# Fitting a nanobody to a DUF2314 domain

A surface that mixes greasy side chains with charged ones asks two things of a binder: it must shield the hydrocarbon from water and supply partners for any charges it buries. That was the problem posed by this DUF2314 domain-containing protein from unclassified Myxococcales. All structures and binding effects described here were predicted, not measured, and may be mistaken.

Target sequence: MIRTVLLASVLAVCVGCKGSKNDPVVSVSDTDPELNAAIAEAKRRWPEFVTAFNEGTGERFSAKYPFPKSTGSVEHVWLSVTTINADQVTGTLDNDPVGDIGHKRGETVTVPSKDISDWLYSVSGKNEMVGGFTIKVLLARERR

Starting nanobody (VHH): EVQLVESGGGLVQAGGSLRLSCVASGISFNLPFMAWYRQPPGNERDWVATIYFDTTLYADSVKGRFTVSRDNAKNTLYLQMNSLEPEDTATYYCWDLFNNIWGQGTLVTVSS

Numbering is sequential along each chain and follows no antibody scheme. All swaps were in the nanobody, and each mutant was compared with the parent sequence, the best design up to that point. The starting design could not be placed reliably on the target.

## The CDR2 and CDR3 loops

With D54K+T55I+F98W, predicted affinity fell. The mutant reversed a charge and removed a hydroxyl in CDR2, and enlarged an aromatic ring in CDR3. Neither it nor the parent had a dependable binding mode, so contacts could not explain the decline.

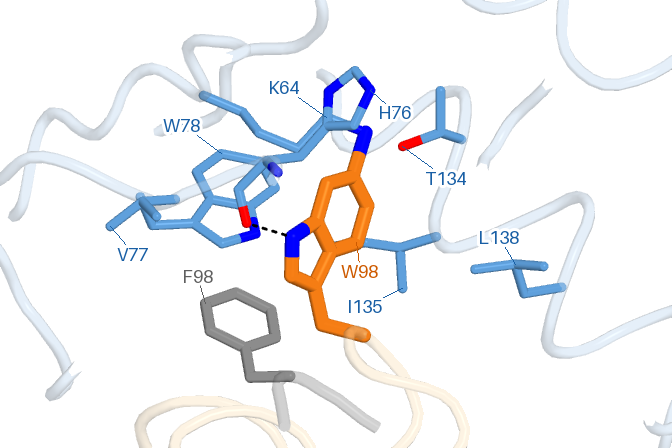
F98W near target H76, W78 and I135, with the old side chain gray, the new one orange and target residues blue. Here and below, any dashes link polar atoms that lie close in one sampled model; some don't hold up in repeat predictions, and the text doesn't count them.

T50S+N100D was predicted to be deleterious. It trimmed a methyl group from CDR2 and added an acid to CDR3. The placement remained uncertain, leaving no structural explanation.

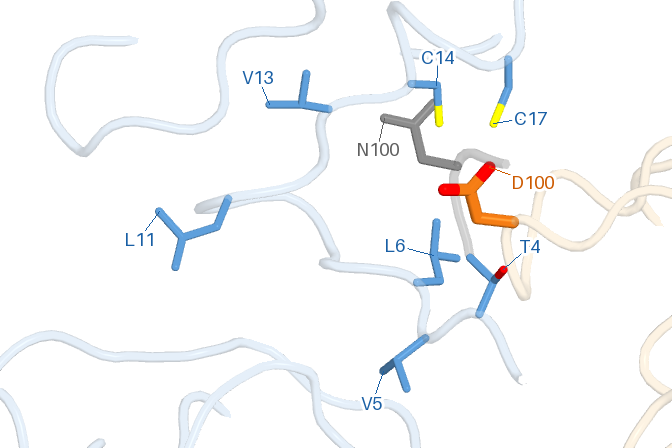
N100D with target V5, L6, L11 and V13.

For F33T+L57R+F98R, predicted affinity rose sharply, and this became the parent sequence. A defined complex emerged in which binder R98 lay against target W78, L120 and I135, hydrogen-bonded to W78 through a backbone group and formed a salt bridge with target D94. Arginine plausibly suited this spot because its long stem can cover hydrophobic groups while its tip pairs with an acid. Binder T33 rested on target I135, and binder R57 found no lasting partner. The three swaps arrived together, so their shares of the gain were unknown.

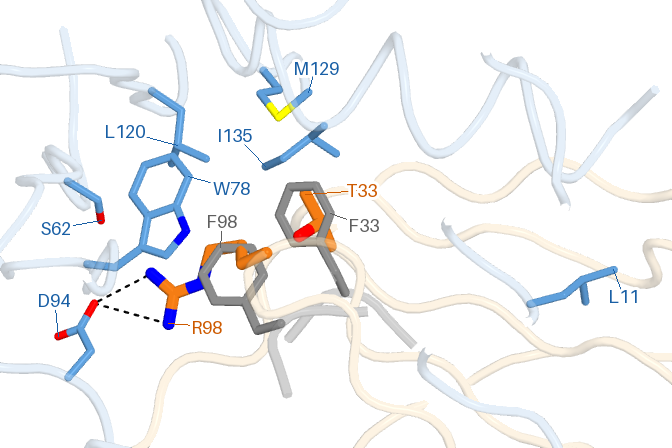
F98R and F33T with target W78, D94, L120 and I135.

## Around the target's strands

S28I+F53W+W95Y was expected to be a much weaker binder. In the parent, binder F53 sat among target R60, L120, Y121, S122 and M129, while binder W95 covered target L138, L139 and E142 on the helix. Binder S28 shared a backbone hydrogen bond with target D94. The mutant had no reliable placement, perhaps because resizing both rings spoiled their fit.

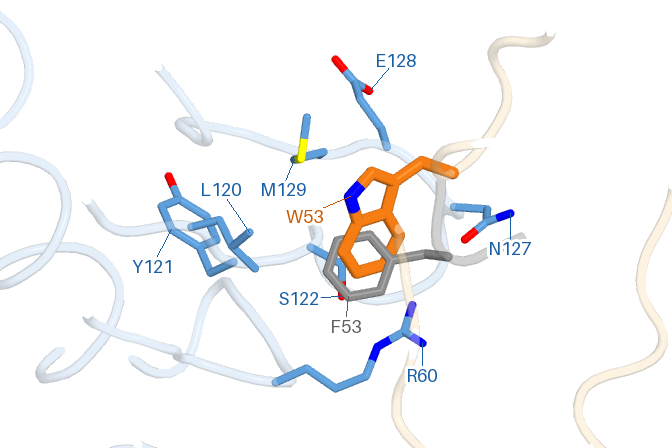
F53W with target R60, L120, S122 and M129.

The modelled interface deteriorated severely with I27L+R57E+R98Q, and the binding mode became uncertain. Glutamine could not reproduce the salt bridge from binder R98 to target D94, which was a plausible cause. However, the mutant also reshaped binder I27, which had leaned on target N95, and reversed the charge at binder position 57.

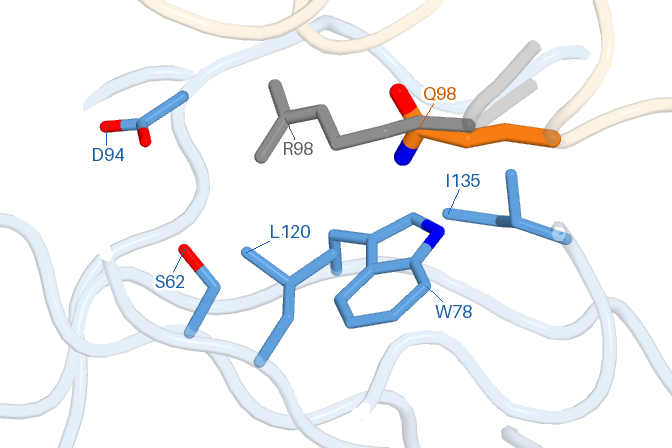
R98Q with target W78, D94 and L120.

Predicted affinity decreased steeply for F53Y+R57D. No trustworthy complex remained. Since binder R57 had lacked a stable contact, suspicion fell on the hydroxyl added to the closely surrounded ring at binder position 53, though an effect of the new acid could not be excluded.

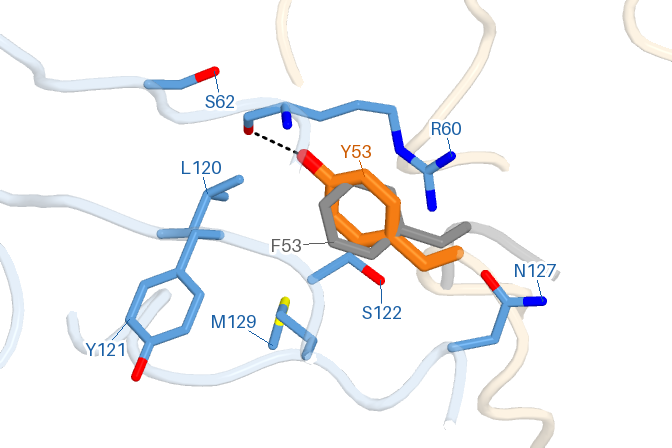
F53Y with target R60, S62, L120 and M129.

F53L+D54S+N99Y was predicted to be strongly deleterious. It removed the binder's F53 ring and the acid at D54 that had paired with target R60. It also added bulk at binder N99, which had only grazed target W78 and N95. Any of these might have cost the mutant its defined placement.

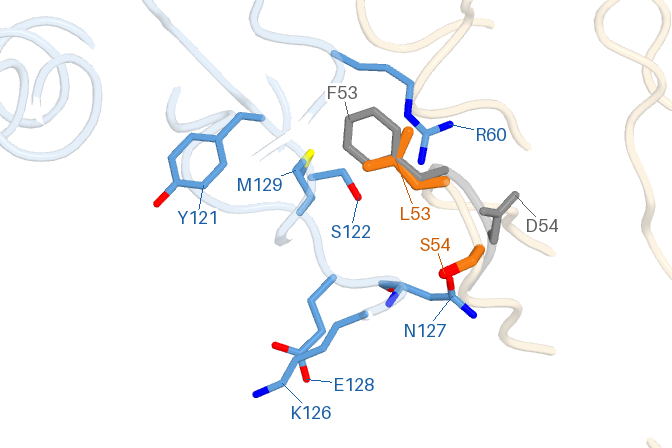
F53L and D54S, overlaid on the parent's pose, with target R60, S122, N127 and M129.

With Y52N+F53L+R98W, predicted affinity fell a long way, and the nanobody again had no settled position. Binder Y52 and F53 had both lain against target M129, and both lost their rings. Tryptophan at binder position 98 offered hydrophobic surface but no positive charge for target D94.

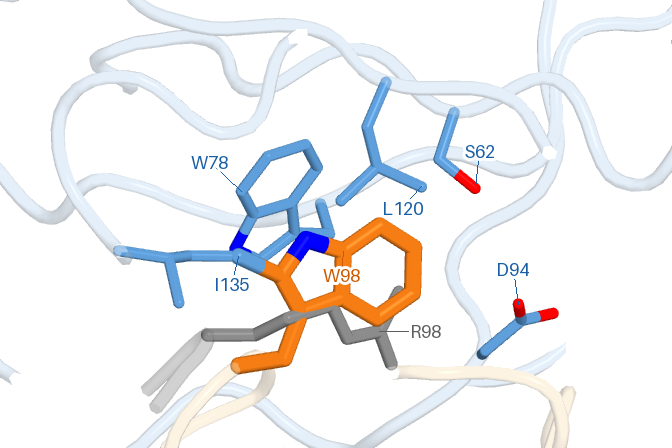
R98W with target W78, D94, L120 and I135.

N30F+F53V+L97N was expected to bind far more weakly. Binder N30 had touched target R60, and binder L97 had covered target I135 and L139. Making L97 polar while shrinking F53 probably took hydrophobic contact from both helix and strands, although the uncertain complex could not confirm this.

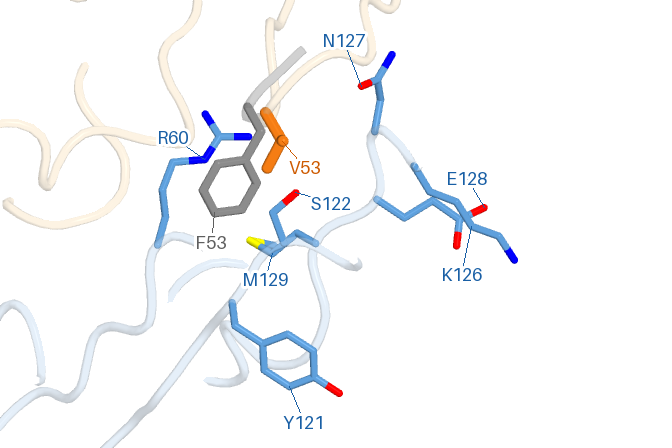
F53V, overlaid on the parent's pose, with target R60, Y121, S122 and M129.

T33V+T55N+R98K was predicted to be deleterious. The nanobody stayed docked but shifted. Binder K98 kept the bonds to target D94 and W78 and gained a hydrogen bond to target S62, yet no longer lay against target L120. Binder N55 merely brushed target N127, whose backbone T55 had hydrogen-bonded. These losses seemingly outweighed new contacts from binder V33 to target M129 and from binder N99 to target N95.

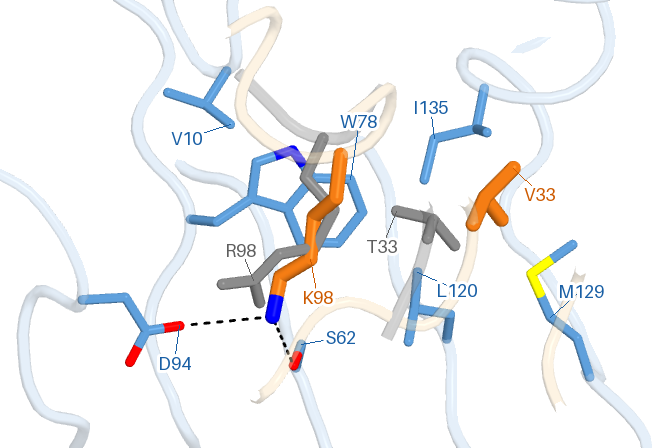
R98K and T33V with target S62, W78, D94, L120 and I135.

## CDR1, the target's loops and the helix

The modelled interface deteriorated greatly with G26S+I27A+T55N, leaving no dependable placement. Binder G26 had formed a backbone hydrogen bond with target D96, possibly helped by the conformational freedom of glycine. Alanine offered less surface to target N95 than binder I27 had, and the threonine that bonded to target N127 was also gone.

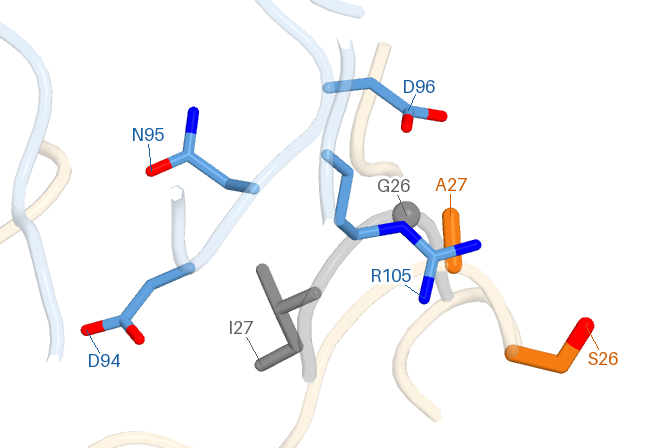
G26S and I27A, overlaid on the parent's pose, with target D94, N95, D96 and R105.

For T33N+Y52M+N100D, predicted affinity increased greatly, and all three swaps passed into the parent sequence. As the nanobody shifted, binder M52 settled on target L139, whereas Y52 had touched target M129. Flexible, nonpolar methionine may have suited that helical leucine. Binder N33 only skimmed target L120, M129 and I135, and binder D100 rested on target L138 as N100 had. Binder R98 gained a hydrogen bond to target S62, while it and binder L97 left target I135.

These contacts did not readily explain so large a gain. N100D had also appeared in an earlier losing mutant, a reminder that a grouped result says little about any one swap.

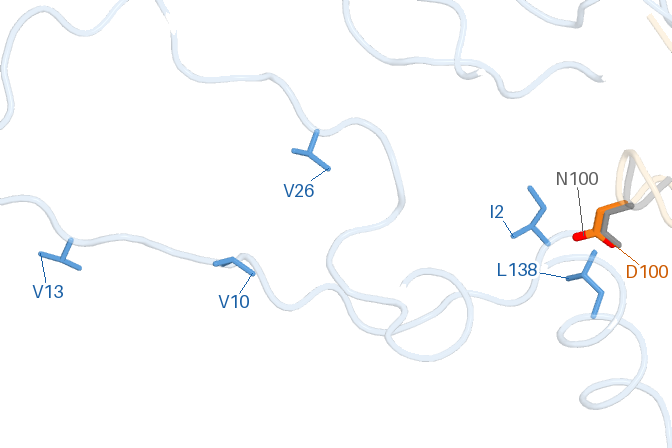
N100D with target V10, V13 and L138.

T50D+F53L+L97F was expected to be a far weaker binder. Its acid replaced a threonine that just reached target R143, but no reliable complex formed to show a pairing. Losing the binder's F53 ring, or forcing a ring into the place where binder L97 met target L139, could have been responsible.

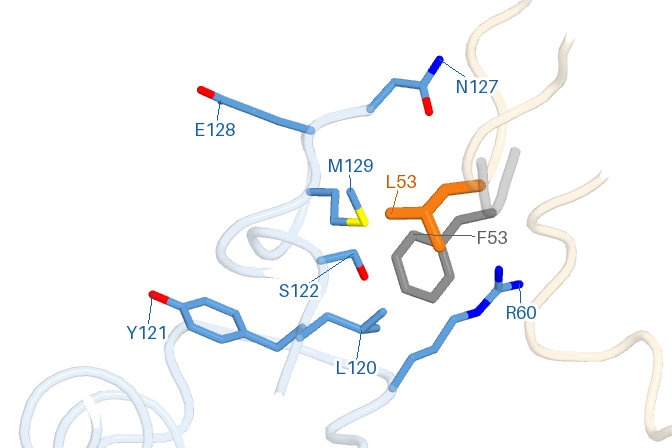
F53L with target R60, L120, S122 and M129.

With P32Y+R57E, the modelled interface improved, and both swaps were kept. Neither old side chain had held a steady contact. Binder Y32 now lay against target R60 and hydrogen-bonded to it, while binder E57 formed a salt bridge with target R143. Each thus gave an arginine a chemically suitable partner.

Binder N30 also gained a hydrogen bond to target D94, and binder N33 settled on target I135. In exchange, the binder lost the D54 salt bridge to target R60, the T55 bond to target N127 and the F53 contact with target Y121. R57E had earlier accompanied a large loss, so its value probably depended on the other swaps present.

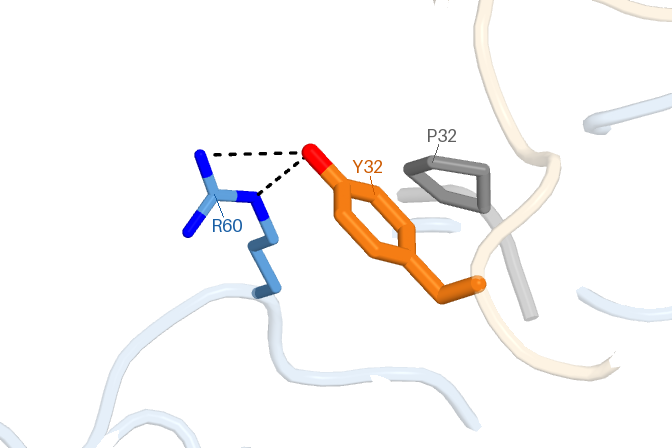
P32Y with target R60.

Predicted affinity decreased with G26Y+S28F+D54A. The nanobody shifted, and binder Y26 leaned on target R105 instead of bonding to the backbone of target D96. Binder F28 found no stable partner, whereas S28 had hydrogen-bonded to target D94 and R105. Binder A54 kept the backbone bond to target N127 but lost the side-chain one. Binder M52 gained target I135, and binder E1 left target V98. The added packing apparently did not repay the lost hydrogen bonds.

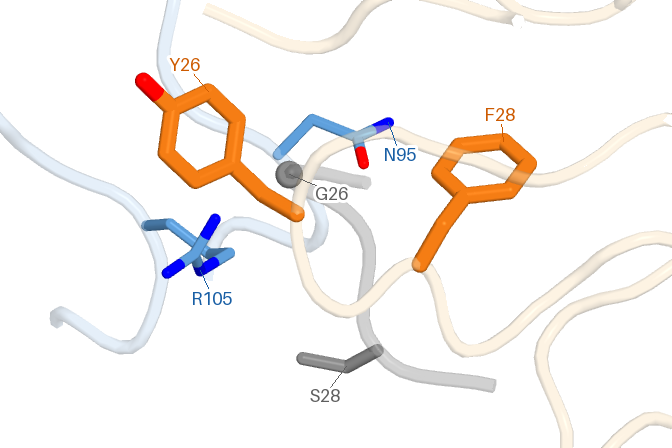
G26Y and S28F with target N95 and R105, the parent overlaid on the mutant's pose.

## The resulting interface

The best design was the P32Y+R57E mutant, which differed from the start by P32Y+F33N+Y52M+L57E+F98R+N100D. It had a confidently modelled interface and was expected to be a much stronger binder than the starting nanobody.

Best design: EVQLVESGGGLVQAGGSLRLSCVASGISFNLYNMAWYRQPPGNERDWVATIMFDTTEYADSVKGRFTVSRDNAKNTLYLQMNSLEPEDTATYYCWDLRNDIWGQGTLVTVSS

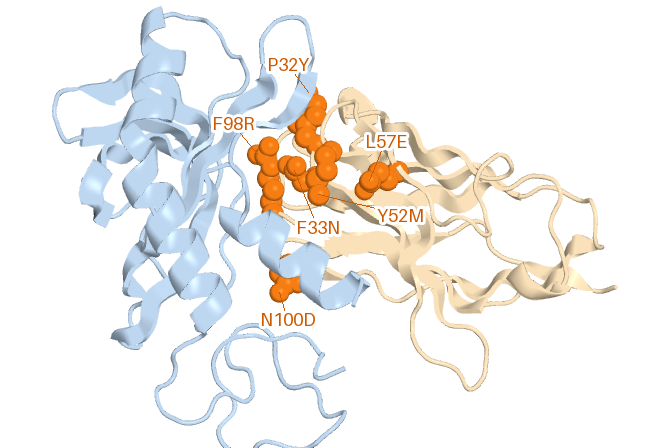
The whole complex, with the target pale blue, the binder pale orange and side chains that differ from the start as orange spheres.

## What the predictions favored

On the target's strands, the predictions favored arginine at binder position 98, against target W78 and L120, and phenylalanine at binder position 53, against target L120 and M129. Every mutant that replaced either had lower predicted affinity, though always alongside other swaps.

Along the helix, they favored hydrophobic W95 and L97 in the binder to cover target L138 and L139. Charges were matched nearby, with binder E57 paired to target R143 and framework R45 to target E142.

Toward the target's loops, they favored tyrosine at binder position 32 for target R60 and aspartate at binder position 54 for target N127. Small G26 and S28, flanking I27 in CDR1, supported backbone bonds to target D96 and D94. The changes to avoid, on these predictions, were bulk at those small CDR1 positions, any departure from binder F53 or R98, and loss of hydrophobic cover over the helix.